Biochemist: The target is a Deinococcus VapC family toxin from a type II toxin-antitoxin system, or possibly one domain of it. The binder is a 63-residue minibinder.

Target: MTTLAYLDTNALVKLYLPEAGGEEVVKLLDVVDGVVTSTLSYPESRSVFARALDRGLLGEEKYTEVLLAFEQDWPLAVRIEMTETIYRRAGDLMKPHPRLRTMDAVHLASALEAHRKYKLRFLTFDKVLREAAVALLGKKTVE

Starting binder: SRSKRLIEILEYLLENHAESEFAKSVIRKAIRRLKEDDDDSSEEAIEFAERIIRIIERAYRRR

Folding the sequences together gives this model.
Amino acid sequence: MTTLAYLDTNALVKLYLPEAGGEEVVKLLDVVDGVVTSTLSYPESRSVFARALDRGLLGEEKYTEVLLAFEQDWPLAVRIEMTETIYRRAGDLMKPHPRLRTMDAVHLASALEAHRKYKLRFLTFDKVLREAAVALLGKKTVE
Amino acid sequence: SRSKRLIEILEYLLENHAESEFAKSVIRKAIRRLKEDDDDSSEEAIEFAERIIRIIERAYRRR
Repeated sequence: MTTLAYLDTNALVKLYLPEAGGEEVVKLLDVVDGVVTSTLSYPESRSVFARALDRGLLGEEKYTEVLLAFEQDWPLAVRIEMTETIYRRAGDLMKPHPRLRTMDAVHLASALEAHRKYKLRFLTFDKVLREAAVALLGKKTVE
Repeated sequence: SRSKRLIEILEYLLENHAESEFAKSVIRKAIRRLKEDDDDSSEEAIEFAERIIRIIERAYRRR
């Protein structure tokens, strides 16, 4: 049975940046069959990399290396599109989970859709998103 | 065999073209699936390996 790691943007970018928590992401990748994320993780990740450059956390050379690696890797992920089903589901999550940010709700809606087809292991470093994920996906599905 | 040849290609890509932990993880998974002795996995494992190779080689050539 195919088991995928759902990574939100913060978890995904730890594979490219020298941030705490990257080892946890790598360990998860070693025990799953692949990665699934939202197509919106692409612009979110690009924003993270651009801000890292702007704030001096990356030099120009390292920024270019990160972008090249990210672009090469992106087709390797299973990508959940922002369809009408996804954005309506994300909207439906807002009342019961009013502290979710818009993109967190999109990630959770996307994970719910992926979970219809795959066994999931959901990984986020955001406490609000993690709590909502436990409530909707179950504690055993959430890292 | 076809699986052995694909493993050799994947090992080359792992050593020479995998620049992120994500790419490395995917390549290692493809190798592992090819080495598993399972009727269903041989066809699915070959298709997966071929797809991964194609994606990585295309991305590398565009750099």

Where is the site?

Structural biologist: It is mostly helical, including the target's hydrophobic L15, L29, V35 and L76 and polar D33, Q72 and D73. All structures and outcomes here are computed predictions, not measurements.

Biochemist: Each trial edits the best design so far, the incumbent. What happens to binding when the binder carries K29L?

Structural biologist: Binder K29 hydrogen-bonds to the backbone of target V32 and lies against target D33. Binding probably deteriorates. No reliable pose emerges, perhaps because leucine can neither donate that bond nor complement the nearby negative charge.

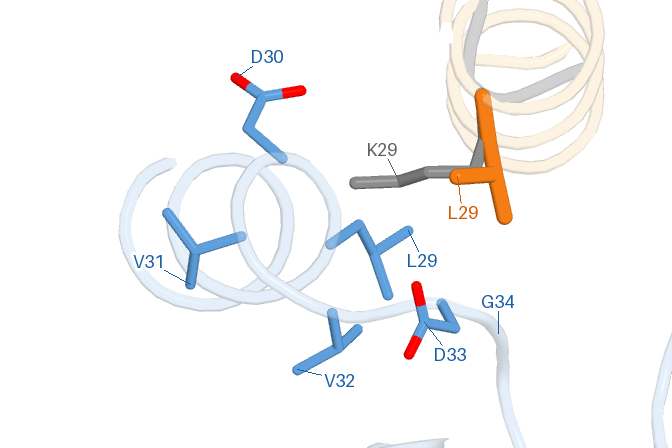
K29L overlaid on the earlier pose near target V32 and D33, with the old side chain gray, the new one orange and target residues blue. Here and below, any dashes link polar atoms that lie close in one sampled model; only those that persist from model to model count as bonds in the text.

Biochemist: Is the Y60L variant predicted to be the better binder?

Structural biologist: Y60, in binder helix 3, makes no lasting target contact. No, predicted comparable. Leucine makes none either, which likely explains the tolerance.

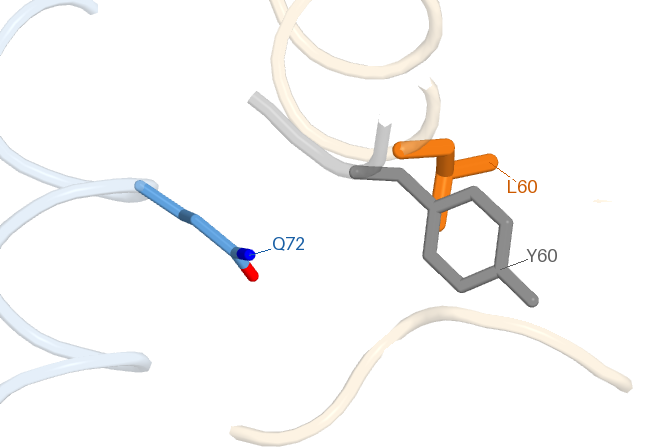
Y60L, shown with target Q72.

Biochemist: Is S20F+A23W worth it?

Structural biologist: The binder's loop residue S20 touches target Y16 and hydrogen-bonds to target D73, while binder A23 grazes target D73 and L76. Probably not; binding is predicted to fall sharply. The variant cannot be placed confidently. One or both large rings may crowd the interface.

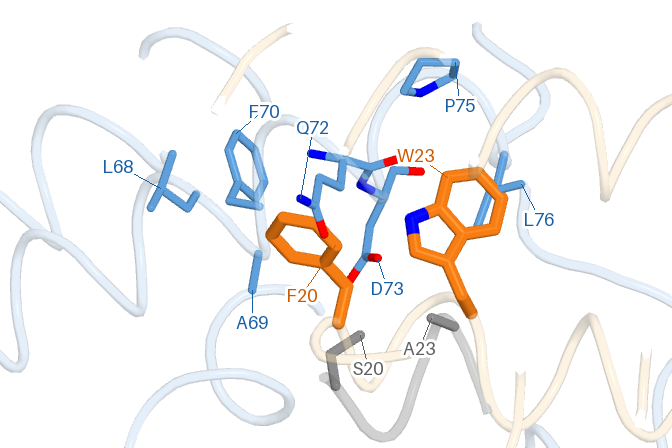
S20F+A23W overlaid on the earlier pose near target Q72, D73 and L76.

Biochemist: True or false: F22W+F48V would boost affinity.

Structural biologist: F22, in binder helix 2, nestles among target L15, V35, D73, L76 and A77; binder F48 brushes target D33. False; predicted affinity stays level. Tryptophan also reaches target L12 and L29, and valine has no steady partner. Binder H17 and E19 gain backbone bonds to target Q72, but binder S25 loses its packing against target L29. Extra contacts need not bring a net gain.

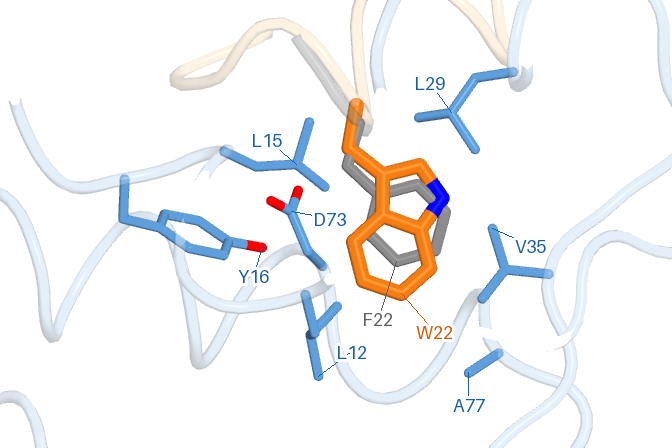
F22W among target L12, L15, L29 and V35.

Biochemist: Is A23K+I56V something I'd regret ordering?

Structural biologist: Binder A23 skims target D73 and L76, and binder I56 just reaches that leucine. Not really; predicted binding is unchanged. Lysine hydrogen-bonds to target Q72 and touches target D73, while valine makes no stable contact and binder S25 loses its bond to target L29. Gains and losses may cancel.

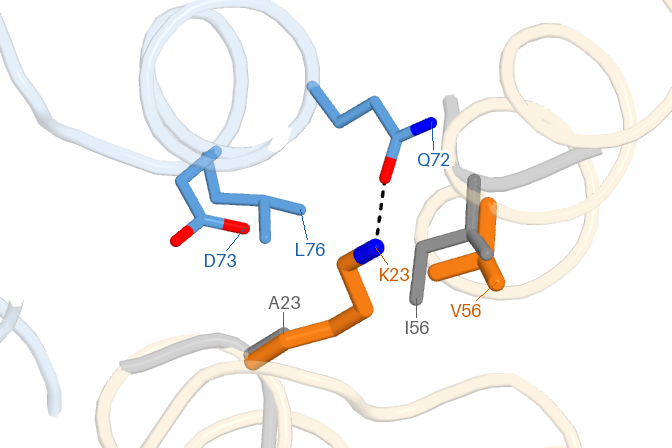
A23K+I56V with target Q72, D73 and L76.

Biochemist: What happens to binding with H17Y+E21A?

Structural biologist: H17, in binder helix 1, has no steady partner, and binder E21 rests on target V26. Binding probably stays level. Tyrosine finds no partner either, and alanine only grazes target L15 and V26, suggesting the glutamate side chain contributes little.

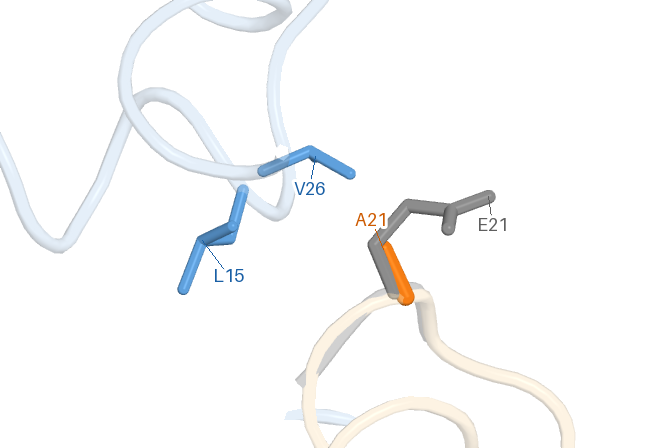
E21A beside target L15 and V26.

Biochemist: Is S20G+F22I predicted to be the better binder?

Structural biologist: Binder S20 contacts target Y16 and D73, and binder F22 covers the patch around target L15, V35 and L76. Yes, predicted far better, and this becomes the incumbent. Isoleucine keeps contact with target L15, V35 and D73 and adds a backbone hydrogen bond to that aspartate. The backbones of binder H17, E19 and G20 now bond to target Q72. Smaller residues may let the loop settle closer, though neither edit can be credited alone.

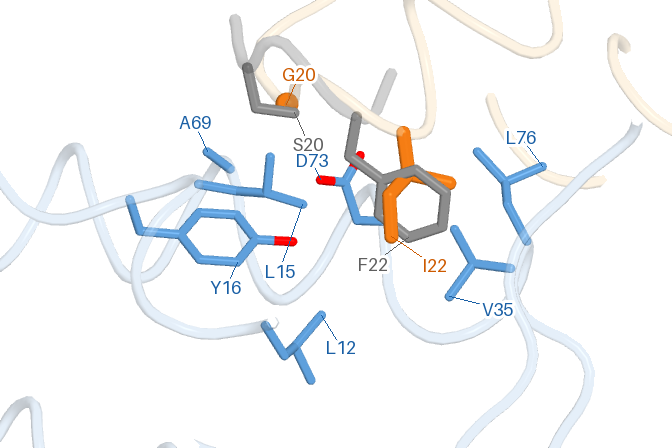
S20G+F22I with target L15, Y16, V35 and D73.

Biochemist: On that new incumbent, is A18Q+E19V worth it?

Structural biologist: In the binder's loop, A18 brushes target Q72, while E19 lies against target A69 and Q72 and bonds to the latter through its backbone. Probably not; a large fall in binding is predicted. Binder Q18 gains a backbone bond to target Q72, but valine hardly reaches it and binder H17 loses its bond. The loop may have shifted.

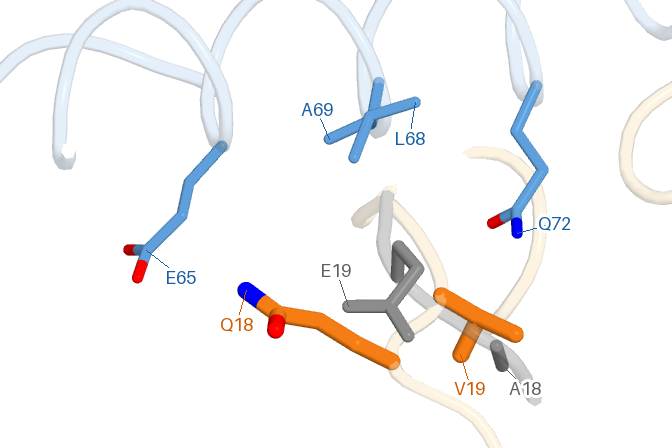
A18Q+E19V near target A69 and Q72.

Biochemist: True or false: I55V would boost affinity.

Structural biologist: I55, in binder helix 3, sits against target P75 and L76. False; computed affinity stays level. Valine keeps both contacts, so the extra carbon seems dispensable.

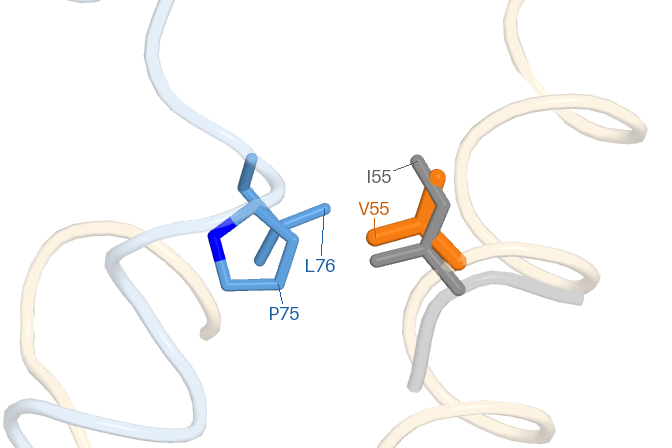
I55V beside target P75 and L76.

Biochemist: Would I regret ordering E21P?

Structural biologist: Binder E21 now touches target L15 and V26, with a backbone bond to target D73. Not really; no change in binding is expected. Proline, lacking an amide hydrogen, loses that bond and rests on target L15 and Y16. Its rigidity near the start of a helix may compensate.

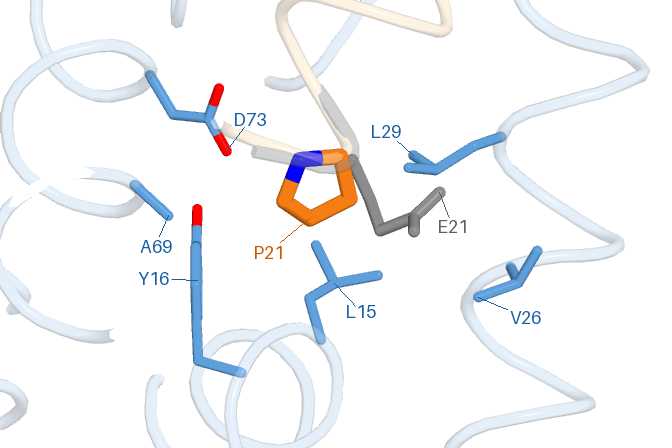
E21P with target L15, Y16, V26 and D73.

Biochemist: What happens when the binder carries G20A?

Structural biologist: Binder G20 bonds through its backbone to target Q72. Binding probably deteriorates. Alanine touches target A69 and Q72, but the backbone bonds from binder positions 17, 19 and 20 disappear. Even a methyl group seems to disturb this loop's fit.

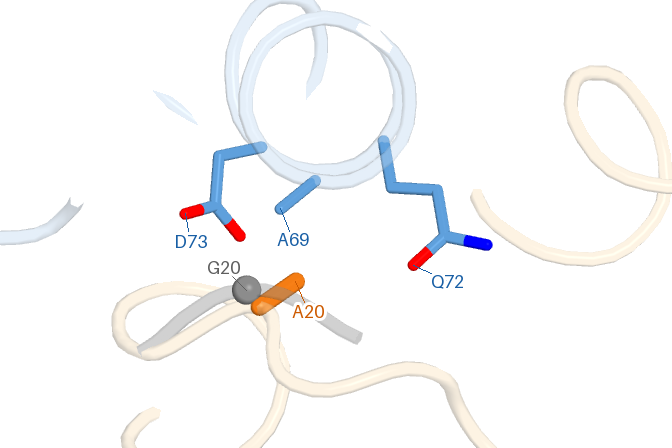
G20A near target A69, Q72 and D73.

Biochemist: Is E19L+I22V predicted to bind better?

Structural biologist: Binder E19 engages target A69 and Q72, and binder I22 meets target L15, V35 and D73. No, predicted far worse. Leucine only skims target Q72, valine loses target L15, and binder H17 and K29 lose bonds to target Q72 and L29, respectively. A disturbed loop, thinner packing or both could be responsible.

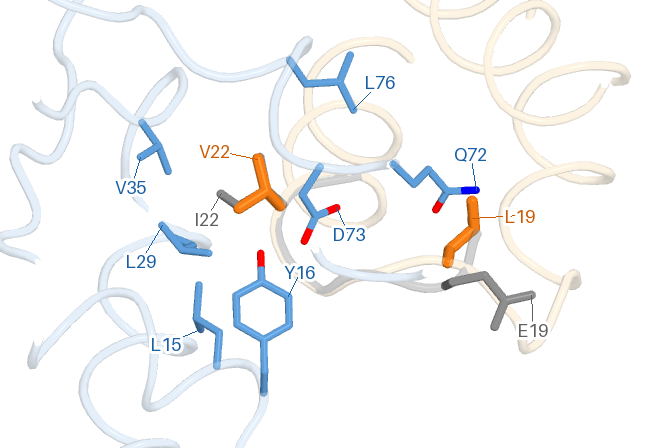
E19L+I22V with target L15, V35 and Q72.

Biochemist: I'm thinking about E19D+I56R. Worth it?

Structural biologist: Binder E19 contacts target A69 and Q72, and binder I56 now leans on target L76. Probably not; predicted binding drops steeply. Aspartate retains the packing against target A69 and the backbone bond, while arginine leaves target L76 and merely brushes target Q72. Losing that hydrophobic contact may matter, but so may shortening the glutamate.

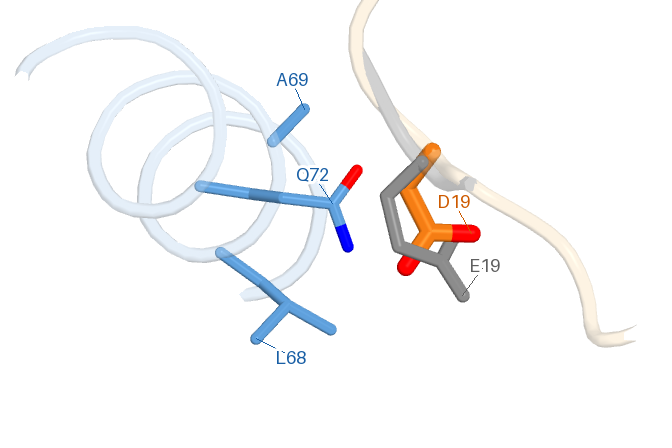
E19D near target L68, A69 and Q72.

Biochemist: True or false: E19I+A59Q would boost affinity.

Structural biologist: Binder E19 holds target A69 and Q72, while A59, in binder helix 3, scarcely reaches that glutamine. False; predicted affinity goes far down. Binder Q59 meets target P75, but isoleucine only grazes target Q72, with which binder H17 loses its bond and binder A23 its packing. A branched side chain may suit the loop poorly, though its effect isn't isolated.

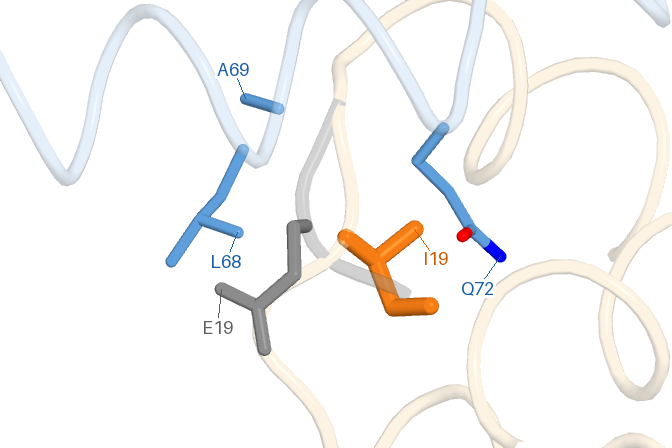
E19I near target L68, A69 and Q72.

Biochemist: Is I22R+R33Y an order I'd regret?

Structural biologist: Binder I22 sits against target L15, V35 and D73, and R33, in binder helix 2, forms a salt bridge with target D33. Probably; modelled binding gets much worse. There is no dependable pose. Burying a charge in a hydrophobic patch and removing the salt bridge are both plausible causes.

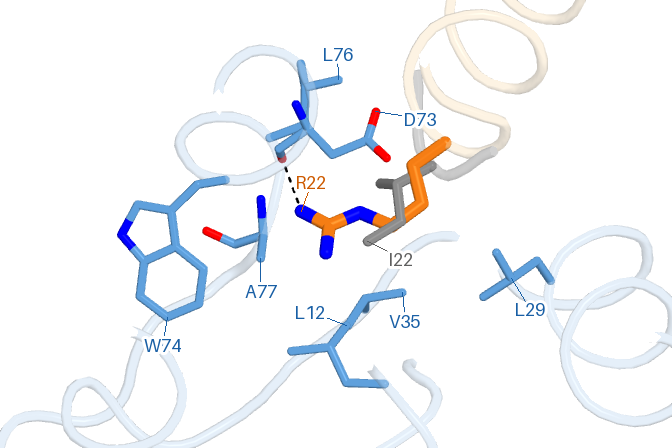
I22R among target L12, L29, V35 and L76.

Biochemist: What happens to binding with H17I?

Structural biologist: Binder H17 makes a backbone hydrogen bond to target Q72. Binding probably improves, making this the incumbent. Isoleucine keeps the same bond, so the contacts don't explain the gain.

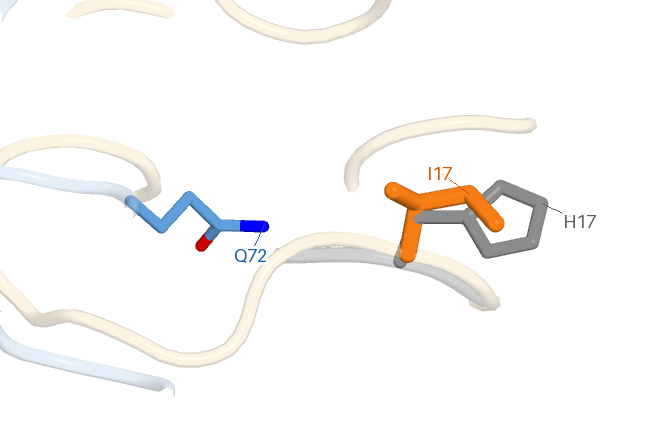
H17I beside target Q72.

Biochemist: Is V26S, added to that, predicted to be the better binder?

Structural biologist: V26, in binder helix 2, rests on target L76. No, predicted comparable. Serine hardly touches that leucine, binder K29 loses a bond to the backbone of target D30, and binder A59 gains contact with target Q72. The valine's packing may be minor, or the changes may offset each other.

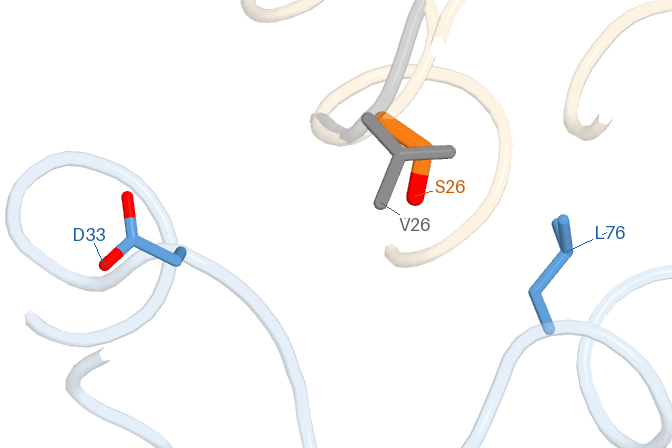
V26S with target D33 and L76.

Biochemist: Which design comes out best overall?

Structural biologist: The one carrying H17I+S20G+F22I. It is predicted to bind far better than the start, with a confidently modelled interface.

Final binder: SRSKRLIEILEYLLENIAEGEIAKSVIRKAIRRLKEDDDDSSEEAIEFAERIIRIIERAYRRR

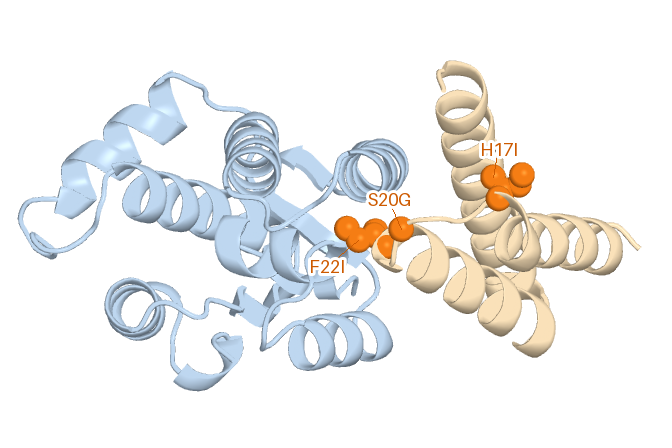
The final complex, with the target pale blue, the binder pale orange and the side chains changed by H17I+S20G+F22I as orange spheres.

Biochemist: So what does this target want from a binder?

Structural biologist: The predictions favor a close backbone fit, with binder positions 17, 19 and 20 hydrogen-bonding to target Q72, and 21 through 23 to target D73. They prefer isoleucine at 17, glycine at 20 and a hydrophobic residue at 22 against target L15 and V35, with isoleucine in the best combination. Glutamate looks safest at binder position 19: every replacement fares far worse, though always alongside another edit.

Around that core, they favor keeping binder K29 for its bonds to the target backbone, binder R33 opposite target D33, and hydrophobic side chains at binder positions 55 and 56 over target L76. Binder positions 21, 26 and 60 appear more tolerant. The predictions argue against enlarging G20 or making K29 hydrophobic and, less certainly because the edits are paired, against a bulky ring at 23 or arginine at 22 or 56.